# Nanobody Substitutions Against a Solanum Gag-pol Polyprotein

Target, Gag-pol polyprotein from Solanum: MVAPMNPNVGTVAVRVRDFTRMNPHKFYGSKIEEDPQEFIDEVYKILVIMGVTLVEKAELAAYQLKWVAQIWFNQWKEARPEEAGPIEWERFKSAFLIDFSL

Starting nanobody (numbered sequentially along the chain): QVQLQESGGGLVQAGGSLRLSCAASGTIISIYNMGWYRQAPGKEREFVATIFRRGSTEYADSVKGRFTISRDNAKNTVYLQMNSLKPEDTAVYYCAVLELRRGRRRYWGQGTQVTVSS

The two are predicted to dock like this:
């Protein structure tokens, strides 16, 4: 019997795989018909079912951001003060809804 | 060059409120992240609040729920509304222009003193 190499190997990949299999919506940030609140609501329902942590909820939701929205997330993440702490769901949701509102 | 002029500081009793203003010249603040920092005697400057150029905000844990950062792009001015003030909030408060790519590179104002008496 071969001992597990690293108990964390594949943990992130498994979470991403499971999330992706539930076919969550993507958000591009450039399409006029996109509703930021609708994206948040749908993704949150899936993330609650998965039972992941508040940090993991934010990470998986960010995984669904493409193009303009992906650029926004990367810039926002890098510009946050170091004292702000980890990105948890409520902080991600608040920033996303504010920054994509008209 | 970039100039930041803070105002609105003063002496206030614990539980009171103050509104700080930071008027900017030599730049247009709407294209930058803006922040408030504070420095108590004998301590390093510490983060208080950031407003990102698109409008979202971040706060230090010690001020969450009590302080609100905002900006008025037409007046080229950033604000810090401070409610439920505590003696621990006593410090010189500085406005800052933040670099988009580095987060730590800042232009500073001269500071305004806030003193909260018990």
């Amino acid at each position: 019997m071969v001992a597990p190499m690293n108990p964390n190997v594949g943990t992130v990949a498994v979470r991403v795989r499971d999330f992706t299999r539930m076919n969550p919506h993507k958000f591009y940030g450039s399409k006029i018909e996109e509703d930021p609140q609708e994206f948040i609501d749908e993704v949150y329902k899936i993330l609650v079912i998965m039972g992941v942590t508040l940090v993991e909820k934010a990470e998986l939701a960010a995984y669904q951001l493409k193009w303009v929205a992906q650029i926004w997330f990367n810039q926002w993440k890098e510009a946050r003060p170091e004292e702000a702490g980890p990105i948890e769901w409520e902080r991600f949701k608040s920033a996303f809804l504010i920054d994509f509102s008209l | 060059q970039v100039q930041l002029q803070e105002s609105g500081g003063g002496l206030v009793q614990a539980g009171g409120s103050l509104r700080l203003s930071c008027a900017a010249s030599g730049t247009i603040i709407s294209i930058y992240n803006m922040g408030w920092y504070r420095q108590a005697p004998g301590k390093e400057r510490e983060f208080v609040a950031t407003i990102f150029r698109r409008g979202s905000t971040e706060y230090a844990d010690s001020v969450k729920g009590r302080f609100t950062i905002s900006r008025d792009n037409a007046k080229n001015t950033v604000y810090l509304q401070m409610n439920s003030l505590k003696p621990e909030d006593t410090a010189v408060y500085y406005c800052a222009v933040l670099e988009l790519r580095r987060g730590r590179r800042r232009y500073w104002g001269q500071g305004t003193q806030v003193t909260v008496s018990s």

All structures and binding effects here are computed, not measured, and may be mistaken.

## Candidate 1

Problem: In the binder's CDR2, T50 grazes target P81, F52 packs against target W76, A79 and R80, and S56 touches target A95 and I98 and hydrogen-bonds to D99. Is the T50V/F52L/S56G variant predicted to lose affinity?

Solution: Yes, heavily, and no reliable pose emerges. Losing an aromatic ring and the serine hydroxyl may both matter, but their effects are not separated here.

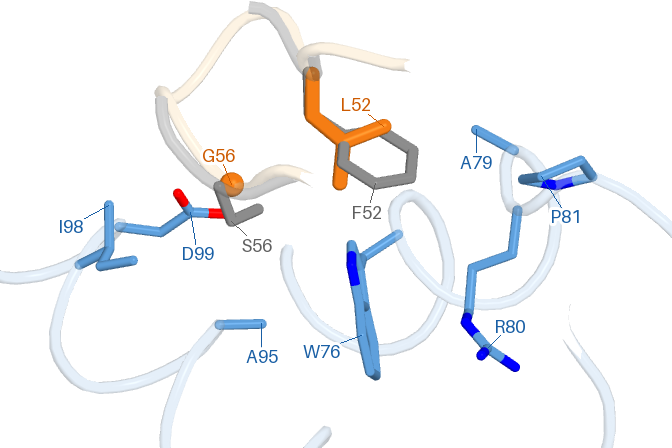
F52L and S56G overlaid on the earlier pose near target W76, A79 and D99, with old side chains gray, new ones orange and target residues blue. Throughout, dashed lines are the polar contacts of just the one model drawn; the text follows the consensus of the predictions, so the two can differ.

## Candidate 2

Problem: Binder I29 and Y32 (CDR1) and L98 (CDR3) make no steady target contact. Evaluate the predicted effect of I29V/Y32K/L98T on affinity.

Solution: Predicted affinity rises sharply, and this becomes the current lead. V29 stays uninvolved, while K32 and T98 pack against target A79. Binder N33 gains a hydrogen bond to A79's backbone, and binder T50 and L100 pack against target P81 and Q75, respectively. The loops may fit the helix more closely, though no single substitution can be credited.

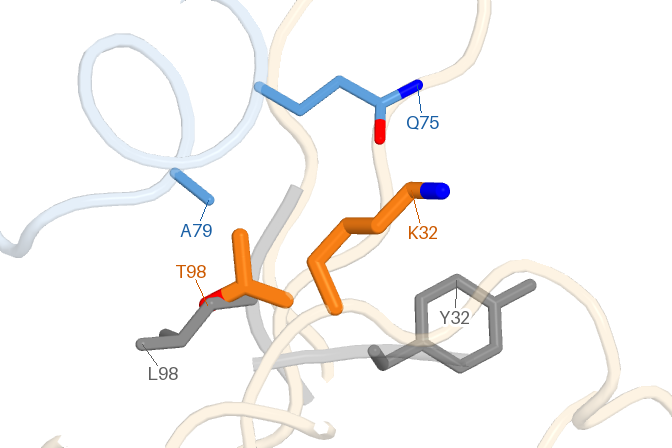
Y32K and L98T near target Q75 and A79, with the old binder overlaid on the new pose.

## Candidate 3

Problem: Binder N33 hydrogen-bonds to the backbone of target A79. Should N33K be considered a predicted downgrade from the current lead?

Solution: Yes, a severe one, with no dependable pose. Lysine is probably too long to replace the amide's bond, and brings positive charge near target R80.

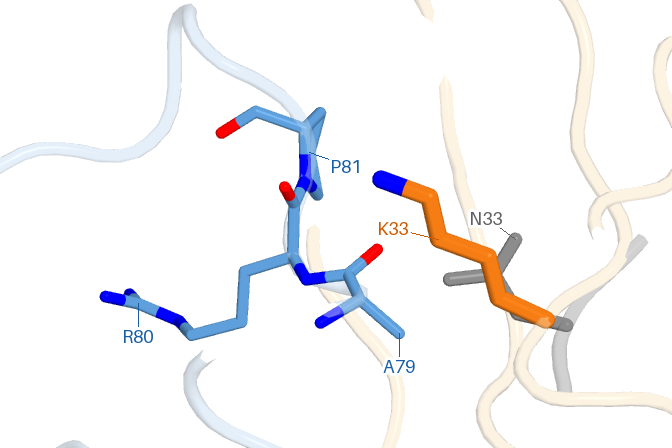
N33K overlaid on the earlier pose near target A79, R80 and P81.

## Candidate 4

Problem: Binder T98 rests against target A79. Is T98V expected to enhance or reduce affinity?

Solution: It is expected to do neither, so T98 stays. Valine keeps the contact, although binder R104 stops packing against target E82. Threonine and valine are similarly shaped, suggesting the hydroxyl is dispensable.

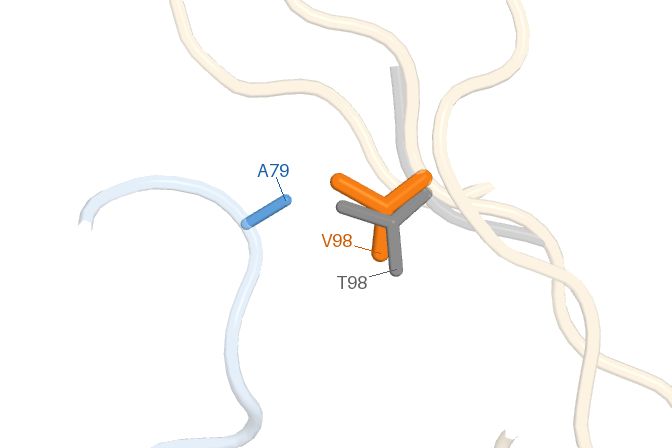
T98V beside target A79.

## Candidate 5

Problem: Binder E58, in CDR2, forms salt bridges with target R80 and R91 and packs against P81 and R91. Which is predicted to bind more strongly, E58Q or the current lead?

Solution: The current lead, by far; the variant finds no convincing pose. Glutamine preserves size but removes charge, so pairing with the arginines is probably essential.

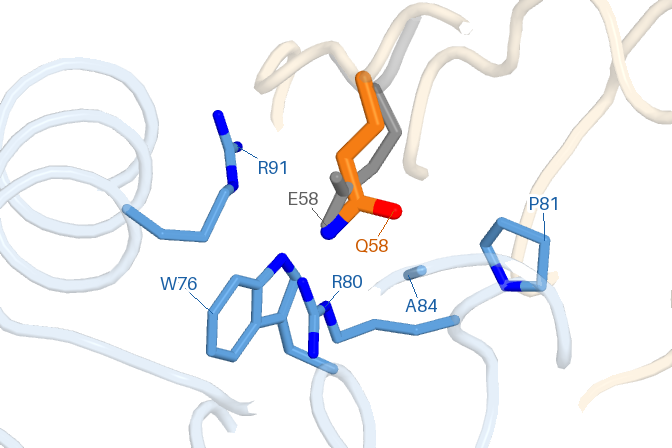
E58Q overlaid on the earlier pose near target R80, P81 and R91.

## Candidate 6

Problem: Binder K32 touches target A79, and binder N33 bonds to its backbone. In CDR2, binder R54 packs against target D99 and hydrogen-bonds to its backbone. Does K32M/N33I/R54M lose predicted affinity?

Solution: Yes, a great deal, leaving no trustworthy pose. These hydrophobic side chains cannot replace the hydrogen bonds, a plausible cause, though the blame cannot be divided.

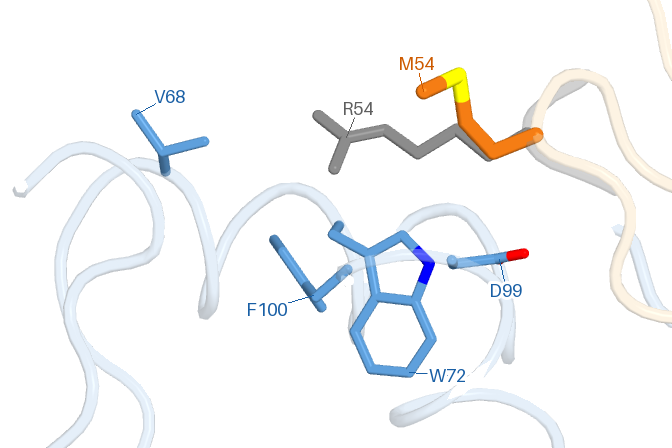
R54M overlaid on the earlier pose near target W72, D99 and F100.

## Candidate 7

Problem: Binder K32 packs against target A79. Evaluate the modelled effect of K32Q on affinity.

Solution: Modelled affinity increases, making this the current lead. Q32 touches both target Q75 and A79, and binder R54 gains packing against target F100. A neutral amide may suit this uncharged patch of helix better than lysine does.

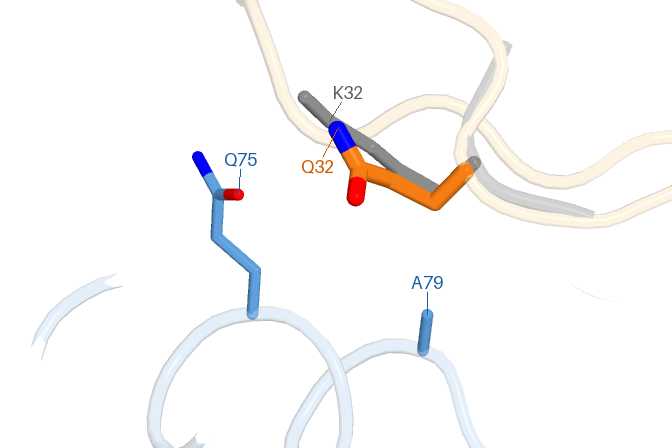
K32Q beside target Q75 and A79.

## Candidate 8

Problem: Binder R54 hydrogen-bonds to target D99's backbone and lies against D99 and F100. We would like to know whether R54D is a predicted downgrade.

Solution: Yes, a large one, with no reliable pose. Aspartate likely lacks the reach for these contacts and is repelled by target D99.

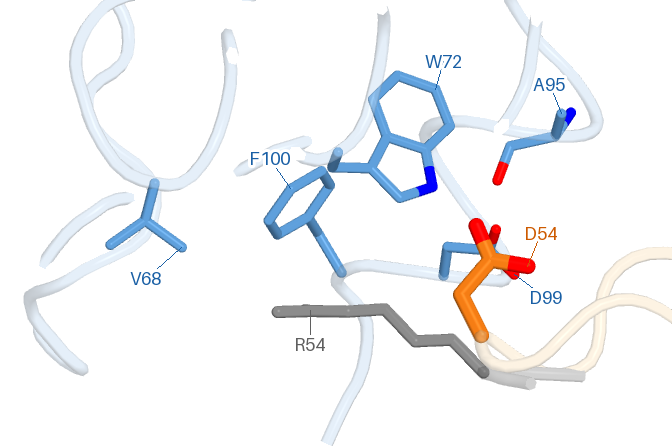
R54D overlaid on the earlier pose near target W72, D99 and F100.

## Candidate 9

Problem: Binder Q32 touches target Q75 and A79, binder R54 engages target D99 and F100, and binder R106 (CDR3) brushes target A79, R80 and P81. Is Q32A/R54K/R106N expected to enhance or reduce affinity?

Solution: It is expected to reduce it. A32 only grazes target A79, K54 keeps just the D99 packing, and N106 makes no steady contact. Binder R104 trades its salt bridge with target E82 for hydrogen bonds to the E78 and A79 backbones. Several small losses may add up.

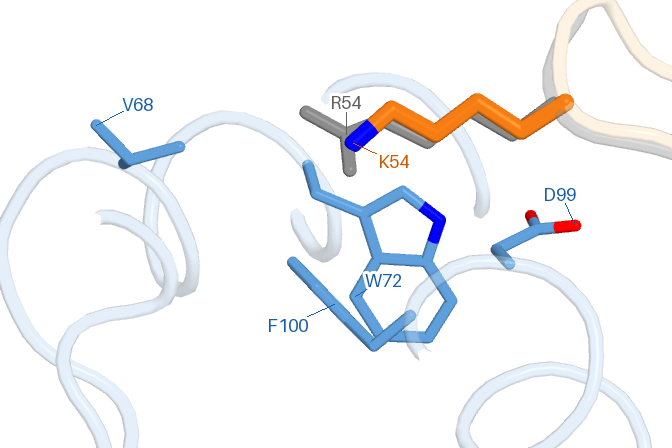
R54K near target W72, D99 and F100.

## Candidate 10

Problem: Binder T98 packs against target A79. Rank T98I against the current lead for predicted binding strength.

Solution: They look equivalent, and T98 is kept. Isoleucine still touches target A79, while binder L100 loses its A79 contact and binder R104 gains a hydrogen bond to target E78's backbone. The position seems to tolerate beta-branched side chains generally.

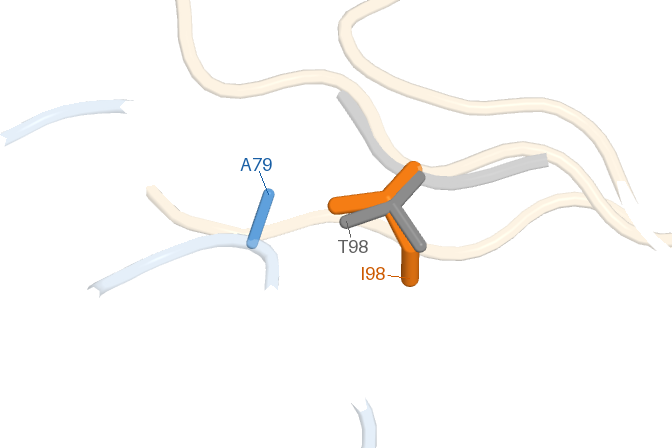
T98I beside target A79.

## Candidate 11

Problem: Binder Q32 meets target Q75 and A79, binder R54 holds target D99 and F100, and binder G55 skims target I98 and D99. Is Q32H/R54N/G55N predicted to lose affinity?

Solution: Yes, markedly, and its pose is uncertain. Asparagine may be too short at 54 or crowd the loop at 55, but none of these substitutions is tested alone.

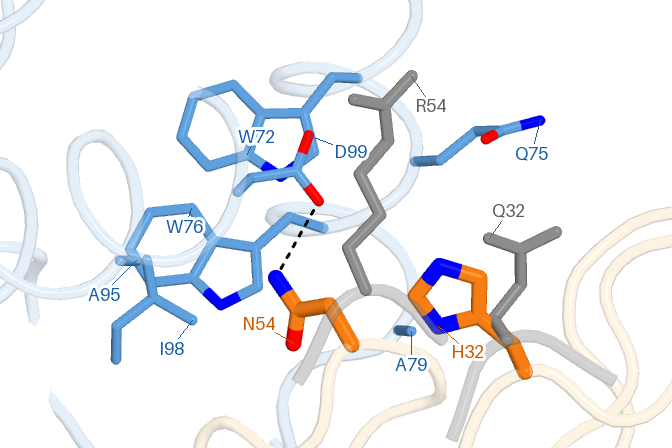
R54N and Q32H near target Q75, A79 and D99.

## Candidate 12

Problem: Binder R106 only lightly touches target A79, R80 and P81. Evaluate the computed effect of R106M on affinity.

Solution: Computed affinity decreases. M106 has no steady contact, and binder R104 again gives up its salt bridge with target E82 while bonding to E78's backbone. Since Candidate 9 shows a similar shift, R106 may help position R104.

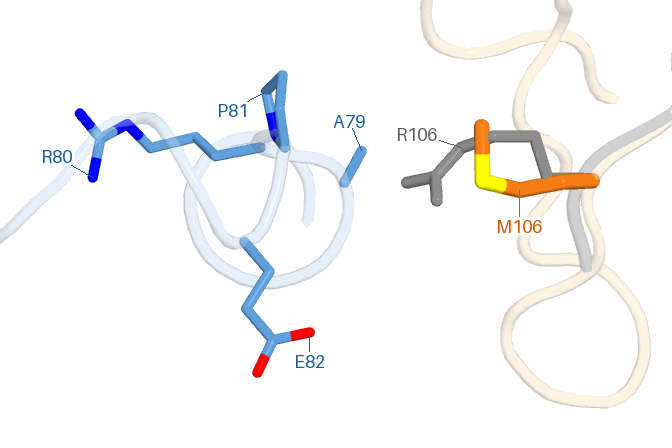
R106M near target A79, R80, P81 and E82.

## Candidate 13

Problem: Binder F52 packs against target W76, A79 and R80. Binder R54 and S56 both hydrogen-bond to target D99, with R54 also touching F100, and S56 touching A95 and I98. Is F52Y/R54K/S56E a predicted downgrade?

Solution: Yes, a major one. Y52 keeps the ring's contacts and K54 gains a salt bridge with target D99, but the earlier hydrogen bonds to D99 disappear, as does the F100 packing. E56 touches only target I98, and binder Q32 leaves target Q75. Placing glutamate near acidic D99 is a plausible, unisolated cause.

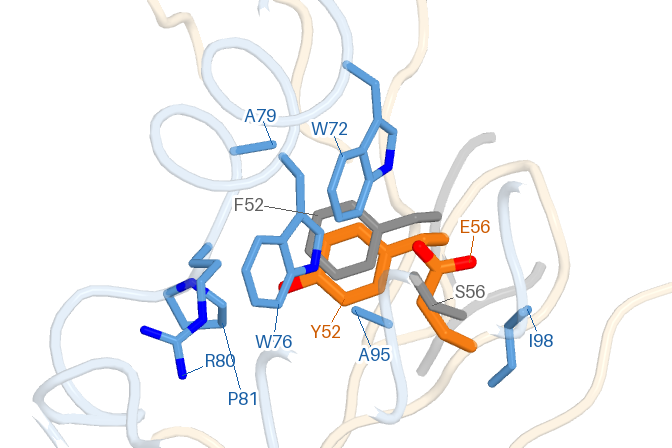
S56E and F52Y near target W76, R80, A95 and I98.

## Candidate 14

Problem: Binder N33 bonds to target A79's backbone, binder T98 packs against A79, and binder R106 brushes target A79 through P81. Is N33D/T98L/R106Y expected to enhance or reduce affinity?

Solution: A steep reduction is expected, with no credible pose. Aspartate lacks asparagine's hydrogen-bond donor, leucine is not beta-branched, and R106 is gone; any of these could contribute.

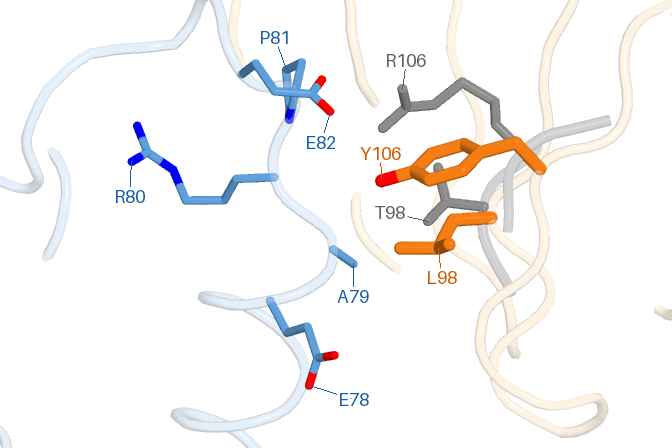
R106Y and T98L overlaid on the earlier pose near target E78 through E82.

## Candidate 15

Problem: Binder F52 sits against target W76, A79 and R80, binder L100 against target Q75, E78 and A79, and binder R106 lightly against target A79 through P81. Which is predicted to bind more strongly, F52W/L100I/R106K or the current lead?

Solution: The current lead, by a wide margin; the variant has no well-defined pose. Tryptophan may overfill the site, though the CDR3 substitutions could also be responsible.

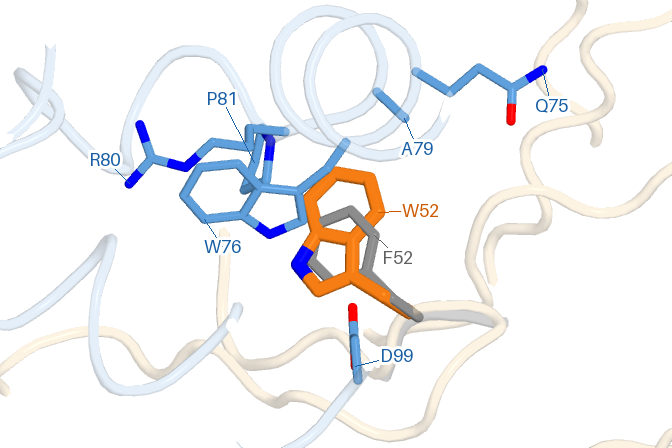
F52W overlaid on the earlier pose near target W76, A79 and R80.

## Candidate 16

Problem: Binder F52 packs against target W76, A79 and R80. Does F52L alone lose predicted affinity?

Solution: Yes, drastically, and no reliable pose remains. Leucine probably cannot match a flat ring against tryptophan and arginine. This substitution could by itself account for Candidate 1's result.

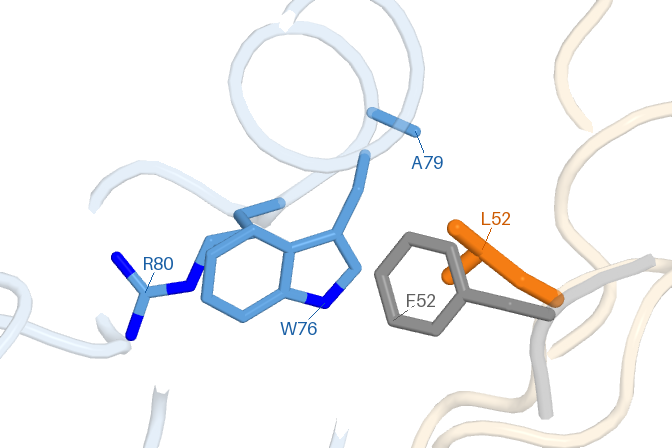
F52L overlaid on the earlier pose near target W76, A79 and R80.

## What the Target Wants

The best design is Candidate 7, which carries I29V, Y32Q and L98T and is predicted to bind far more strongly than the start.

Final nanobody: QVQLQESGGGLVQAGGSLRLSCAASGTIVSIQNMGWYRQAPGKEREFVATIFRRGSTEYADSVKGRFTISRDNAKNTVYLQMNSLKPEDTAVYYCAVTELRRGRRRYWGQGTQVTVSS

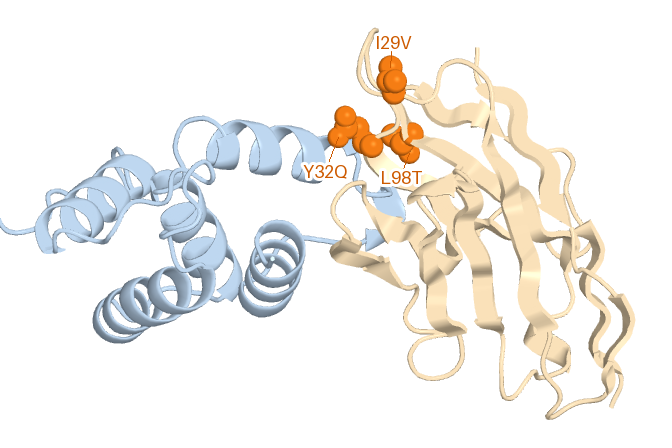
The final complex, with the target pale blue, the binder pale orange and side chains differing from the start as orange spheres.

The predictions favor a CDR2 with phenylalanine at 52 against target W76, A79 and R80, a negative charge at 58 for target R80 and R91, and arginine at 54 for target D99 and F100. The small, polar S56 also bonds to D99, though it is never varied alone.

Around target Q75 and A79, they favor binder glutamine at 32, asparagine at 33 and a beta-branched residue at 98, with L100 packing alongside. Binder R106 is worth keeping, apparently to support R104's salt bridge with target E82.

They argue against neutralizing binder E58, putting leucine at 52 or lysine at 33, and bringing acidic side chains near target D99.